Researcher: The surface this nanobody covers on Alba, a DNA/RNA-binding protein, takes in a helix, the loop leading into it and the neighbouring strands.

The target sequence is: MSERRVIFVGKKPLHAYVRAVVKAMEDGDRELQLVARGATISRAVDVAEVCRRRNGHIAQGLPETVNIQHLTCESEEVDGENGARTVSVIRIDLEGVGDVPTAQED

The starting binder is: QVQLQESGGGLVQAGGSLRLSCAASGSILDFPLMGWYRQAPGKQRELVAVIVREIILYADSVKGRFTISRDNAKNTVYLQMDSLRPEDTAVYYCNAIPKSNLKLLYWGQGTQVTVSS

Here is the predicted structure of the unmutated complex.
Amino acid sequence: MSERRVIFVGKKPLHAYVRAVVKAMEDGDRELQLVARGATISRAVDVAEVCRRRNGHIAQGLPETVNIQHLTCESEEVDGENGARTVSVIRIDLEGVGDVPTAQED
Amino acid sequence: QVQLQESGGGLVQAGGSLRLSCAASGSILDFPLMGWYRQAPGKQRELVAVIVREIILYADSVKGRFTISRDNAKNTVYLQMDSLRPEDTAVYYCNAIPKSNLKLLYWGQGTQVTVSS
């Protein structure tokens, strides 16, 4: 069993997170988890879809196949200004399978 | 505000089938995420199946036996459970995130499914 690298999806543009996934998988982290809270949950789903479909130039740097192996959306407690509070959290497990391109043409 | 109500649970023999429904009421909303979870006594709640936009995923333990689907006109998600096993015994919960407020995850009250050997 491999420990999953975690990528937190926040307010940056979508492409920044897709690039982070590409870099992680190029570095050998073939199993990773996207984590997002609240309003950025939709962006995490978009990142996973771009990676799974290999949409666009940046995603072409991914392994041949990217699978979504697991996805949960749960209520979790986090620390806030007034103590612990409950937020929505999505966790999306990605797996890269197959060869990674050794060079990516523009 | 969204309210979710599960139905269709009950007692069934191993190898049997049940169909769970989760109806959303209140505002009619687009739901980018809807899913089914289950919790057996003394265990943590675990994913059963989820629909996120066009993505459908199942837990490995139910793949091939359970089918999630939805009817957007009725704001309802279904879980067809076939080839039931005693290990499927649990309280089943639906949840959903409405497009109008992506910060809020709504949960149903749960419905008991009991599979006897």

Numbering runs sequentially along each chain, without an antibody scheme. How do the two meet?

Modeller: The binder's CDR2 lies against the helix and the strand running from I68 to S75. Its framework and CDR3 continue along that strand, and CDR3 also reaches the target's G38 and S88. All structures and binding outcomes here are computed, and none has been measured. Each variant is compared with the parent, the best design up to that point.

Researcher: The binder's L57, in CDR2, rests on the target's H70 and L71. If we make L57I, do we lose predicted affinity?

Modeller: No, we gain it, and this becomes the parent. I57 lies against the target's I68 and H70, and the binder's R53 adds a hydrogen bond to the backbone of target S42. A side chain that branches close to its backbone may fit this strand better.

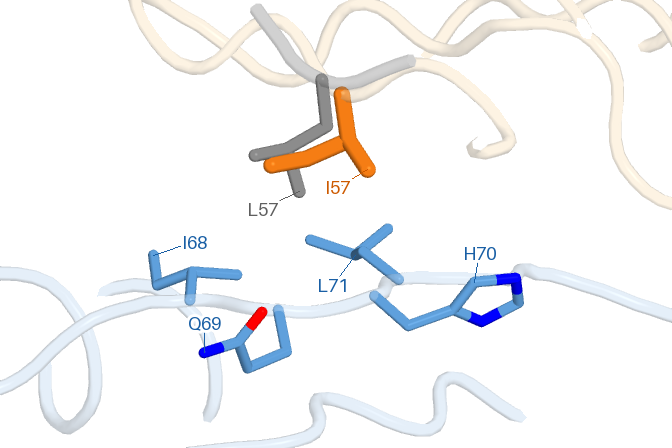
L57I beside target I68, H70 and L71, with the old side chain gray, the new one orange and target residues blue. These views use one predicted model apiece and draw its polar contacts as dashes; the text follows the consensus of the predictions, so the two can differ.

Researcher: L104, in CDR3, only grazes the target's S88. Would you expect L104W to loosen the binder's hold?

Modeller: No, the predicted hold is about the same, so L104 stays. Tryptophan merely brushes the target's T86 and S88, probably burying too little of its ring to matter.

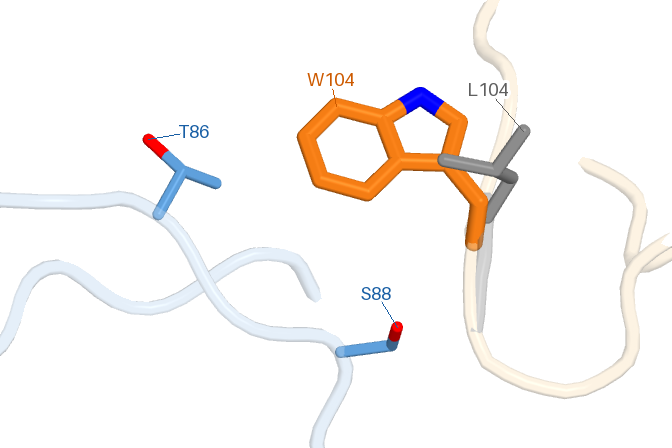
L104W with target T86 and S88.

Researcher: P32, in CDR1, has no consistent contact with the target. Is P32F predicted to strengthen or weaken binding?

Modeller: To strengthen it, so F32 is carried forward. The ring settles on I41, S42 and V45 of the target helix, and the binder's L102 now meets S42 too. Some contacts drop out, including the salt bridge from binder R45 to target E74, but covering this largely hydrophobic patch plausibly outweighs them.

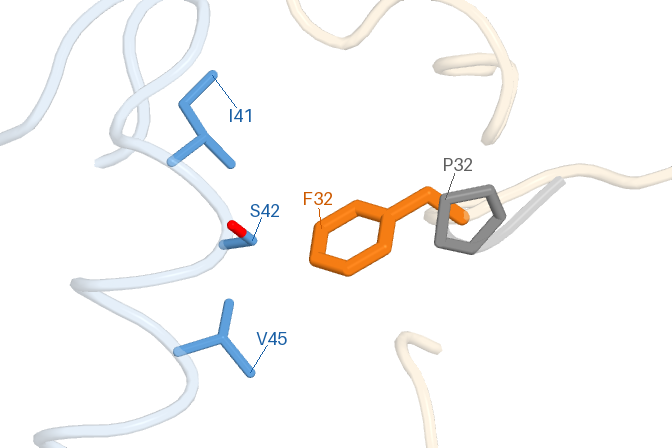
P32F with target I41, S42 and V45.

Researcher: The binder's R53, in CDR2, lies on the target's V45 and forms a salt bridge with D46. Does R53A bind less well than the parent in the predictions?

Modeller: Yes, less well, and we keep arginine. Alanine makes no lasting contact, although the binder's R45 regains its salt bridge. The position seems to need a side chain long and polar enough to engage the target's D46.

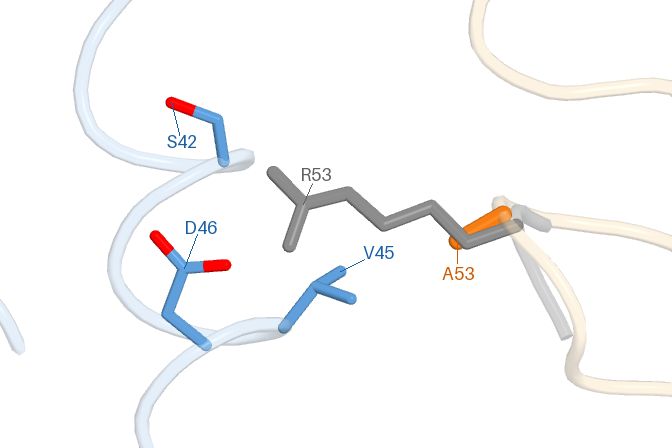
R53A with target S42, V45 and D46.

Researcher: The binder's I57 contacts the target's I68 and H70. Does I57V cost us predicted affinity?

Modeller: No, affinity is about level, and I57 stays. Valine touches the target's H70 and L71 instead. Both side chains branch at the beta carbon, suggesting that this shape matters more than reaching I68.

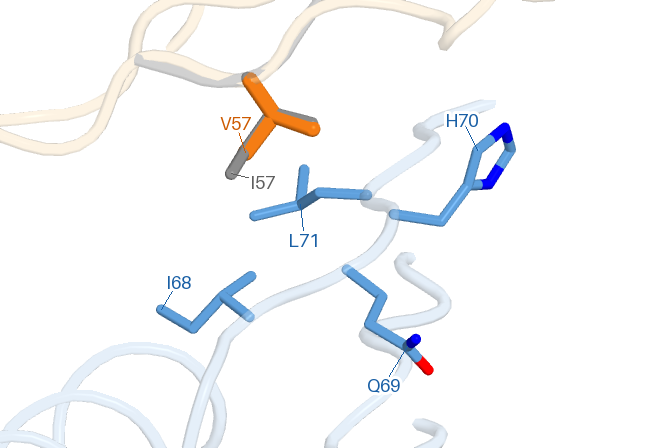
I57V with target I68, Q69, H70 and L71.

Researcher: Back to the binder's L104, with its glancing contact on target S88. Would you expect L104V to loosen the hold?

Modeller: No, the modelled hold hardly changes, and neither does the parent. Valine also just skims S88, so there is probably little to lose by shortening the side chain.

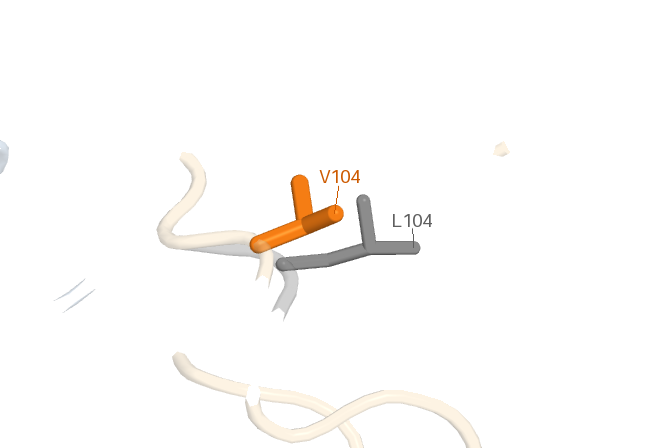
L104V, with no target residue near enough to be drawn.

Researcher: And L104Y, replacing that same leucine at the edge of target S88: is binding predicted to be stronger or weaker?

Modeller: Neither, so leucine remains. Tyrosine scarcely reaches S88, though the binder's L105 now leans on it. With small and aromatic replacements faring alike, position 104 looks peripheral.

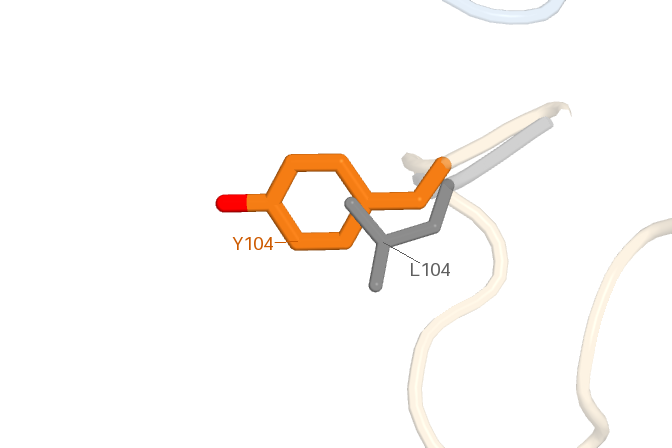
L104Y, with no target residue within drawing range.

Researcher: K103, in CDR3, sits against the target's G38, and its backbone hydrogen-bonds to S88. Is K103S expected to bind less well than the parent?

Modeller: No, about as well, and K103 is retained. Serine gives up G38 but keeps the bond to target S88 and adds one between their backbones. Main-chain bonds need no particular side chain, which may explain the tolerance.

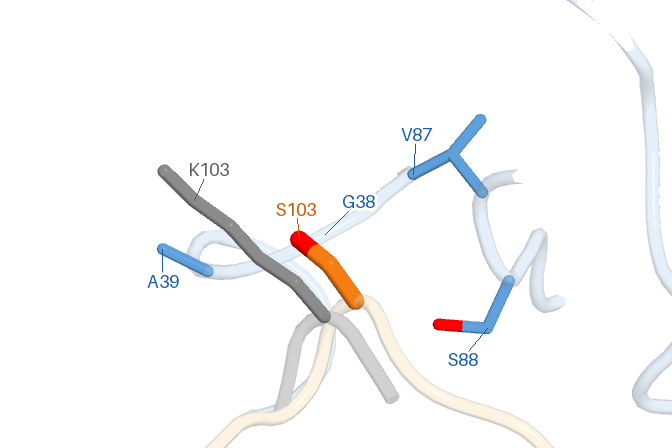
K103S with target G38, A39, V87 and S88.

Researcher: I55, in CDR2, nestles against the target's E49 and I68. If we make I55H, do we lose affinity?

Modeller: Yes, predicted affinity falls, so I55 stays. Histidine still touches the target's E49 and even hydrogen-bonds to it, but leaves I68, while the binder's K103 loses its bond to target S88. The new polar contact apparently cannot replace hydrophobic packing between helix and strand.

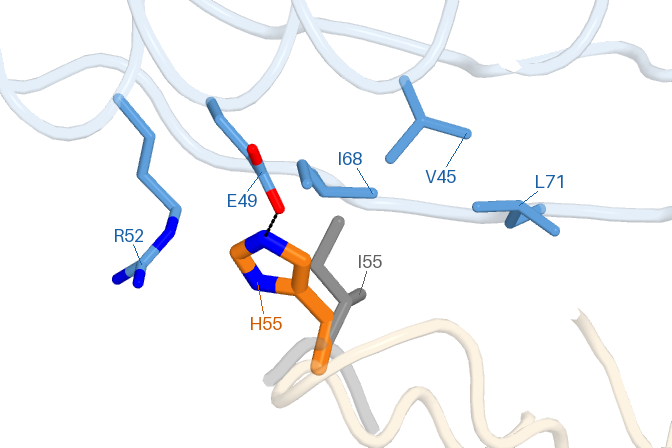
I55H with target V45, E49, R52, I68 and L71.

Researcher: The binder's E54, in CDR2, forms a salt bridge with the target's own R53. Would you expect E54D to loosen the hold?

Modeller: No, the predicted hold is much the same, and we keep E54. Aspartate pairs with the target's R52 as well as its R53, but also approaches the negative E49 on that helix. The added attraction and repulsion may cancel.

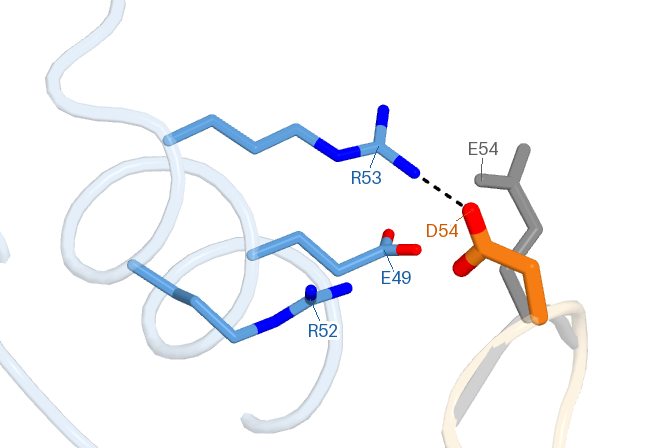
E54D with target E49, R52 and R53.

Researcher: Consider the binder's R53 again, lying on target V45 and paired with D46. Is R53K predicted to strengthen or weaken binding?

Modeller: Neither, so the parent stands. Lysine loses the contact with V45 but keeps the salt bridge to D46. Set beside alanine, that suggests D46 is the more important partner.

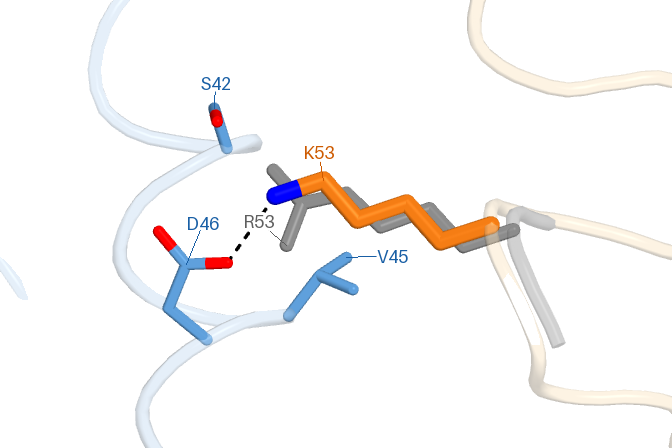
R53K with target S42, V45 and D46.

Researcher: What about I55K, in place of the isoleucine against target E49 and I68? Does it bind less well in the model?

Modeller: Yes, less well, and it is dropped. Lysine forms a salt bridge with the target's D46 instead, and the whole binder shifts. Its F32 leaves target V45, and its Y37 loses both target T72 and a hydrogen bond to the C73 backbone. As with histidine, giving up the nonpolar contact with I68 is a likely cost, even with acidic partners nearby.

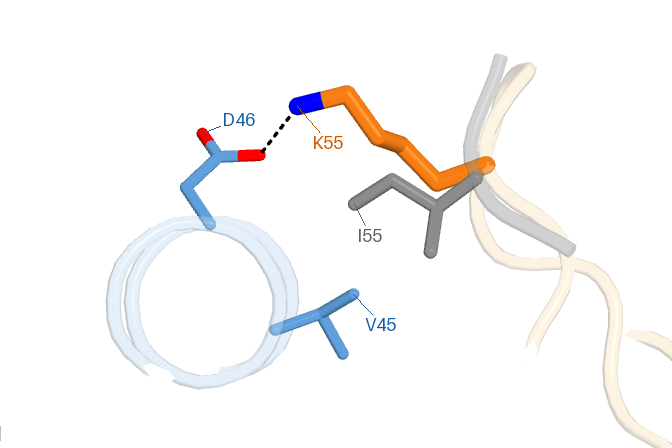
I55K with target V45 and D46, the old binder overlaid on the new pose.

Researcher: The binder's K103 touches target G38 and bonds to S88 through its backbone. Do we lose predicted affinity with K103R?

Modeller: No, affinity is kept without a clear gain, so lysine stays. Arginine preserves both contacts and adds a backbone-to-backbone bond with S88, but brings its charge near the target's positive R85. As with serine, side-chain identity seems to count for little here.

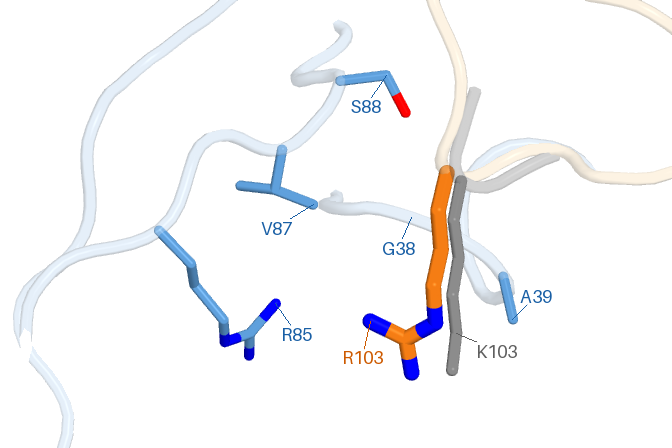
K103R with target G38, A39, R85, V87 and S88.

Researcher: I97, in CDR3, rests on the target's C73 in this parent. Would you expect I97L to loosen the hold?

Modeller: No, it tightens the predicted hold and becomes the parent. Leucine lies against the target's I41 instead. The binder's R45 recovers its salt bridge to target E74, while its K103 loses the bond to S88. That bridge also returns in variants that do not improve, so a better fit against the hydrophobic I41 is the likelier reason.

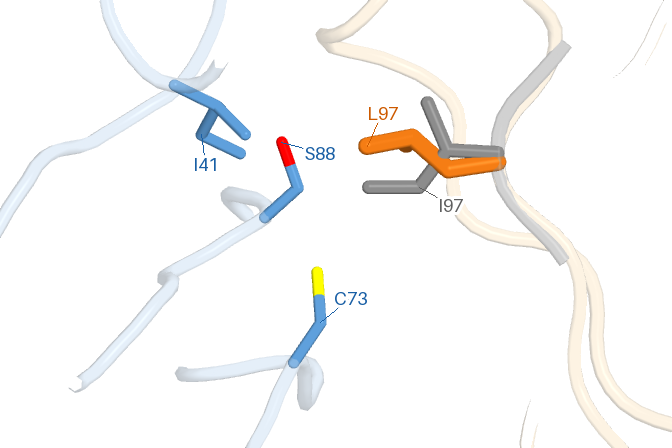
I97L with target I41, C73 and S88.

Researcher: L33, in CDR1, also contacts the target's C73. Is L33I predicted to strengthen or weaken binding?

Modeller: Neither, and L33 is kept. Isoleucine makes the same contact, so either hydrophobic shape seems adequate here.

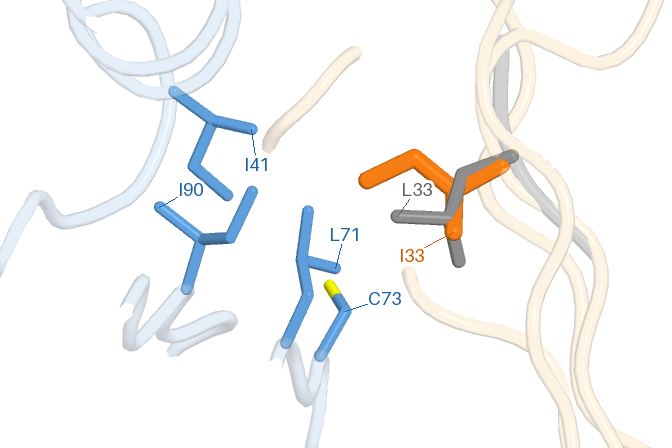
L33I with target I41, L71, C73 and I90.

Researcher: N95, in CDR3, hydrogen-bonds to the backbone of the target's C73. Is N95R expected to bind less well than the parent?

Modeller: Yes, far less well, so N95 stays. Arginine trades that bond for a salt bridge with target E74. Meanwhile the binder's W107 loses its contact with E74 and its hydrogen bond to S75, and its Y37 comes off target T72. The long side chain probably crowds a closely fitted stretch, pushing these framework residues off the strand.

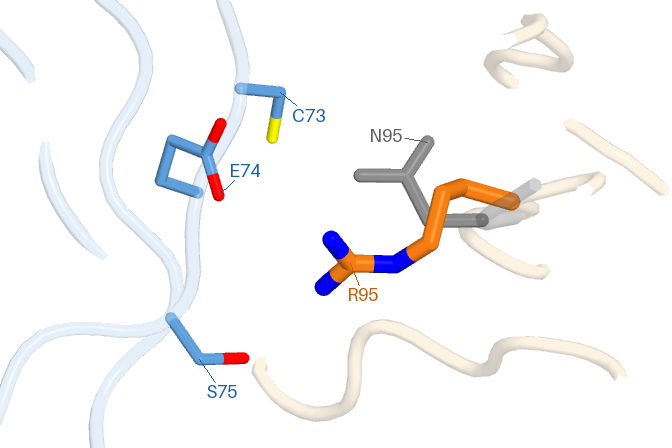
N95R with target C73, E74 and S75.

Researcher: In this parent, the binder's R53 lies on target V45 and forms salt bridges with D46 and E49. If we make R53Y, do we lose affinity?

Modeller: No, predicted affinity is about the same, and arginine remains. Tyrosine covers V45 and hydrogen-bonds to D46. Positive charge therefore seems optional, since arginine, lysine and tyrosine all reach D46 where alanine cannot.

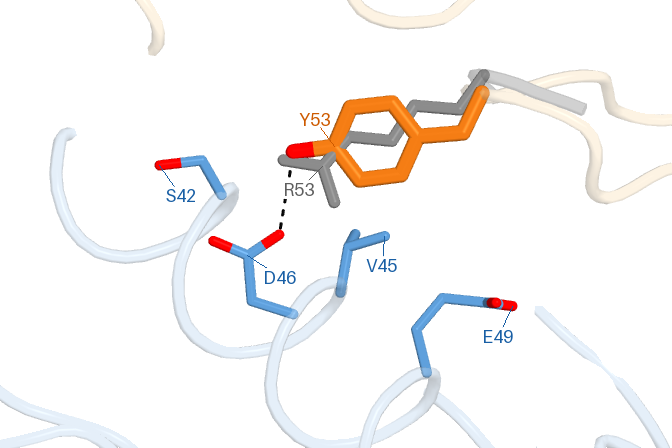
R53Y with target S42, V45, D46 and E49.

Researcher: Which design comes out best overall?

Modeller: The one carrying P32F+L57I+I97L. It is predicted to bind far better than the starting binder, and its interface is modelled with confidence.

Its sequence is: QVQLQESGGGLVQAGGSLRLSCAASGSILDFFLMGWYRQAPGKQRELVAVIVREIIIYADSVKGRFTISRDNAKNTVYLQMDSLRPEDTAVYYCNALPKSNLKLLYWGQGTQVTVSS

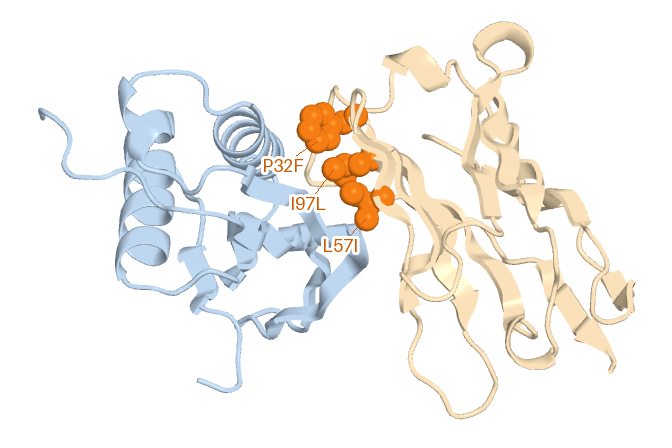
The final complex, with the target pale blue, the binder pale orange and side chains that differ from the start as orange spheres.

Researcher: So what does this target want from a binder?

Modeller: The predictions favor well-shaped hydrophobic cover over the helix and adjoining strand. That means phenylalanine at binder position 32 over the target's I41, S42 and V45, leucine at 97 against I41, isoleucine at 55 against E49 and I68, and isoleucine or valine at 57 beside H70.

They also favor a long side chain at binder position 53 that can bond to target D46, and the compact N95 bonding to the target's C73 backbone, with the binder's Y37 and W107 seated along the same strand. Binder positions 103 and 104 tolerate varied side chains, and 33 and 54 accept conservative swaps, all without clear gain.

The edits to avoid are alanine at 53, histidine or lysine at 55, and above all arginine at 95. In these models, a new salt bridge or hydrogen bond does not make up for disturbing the existing fit.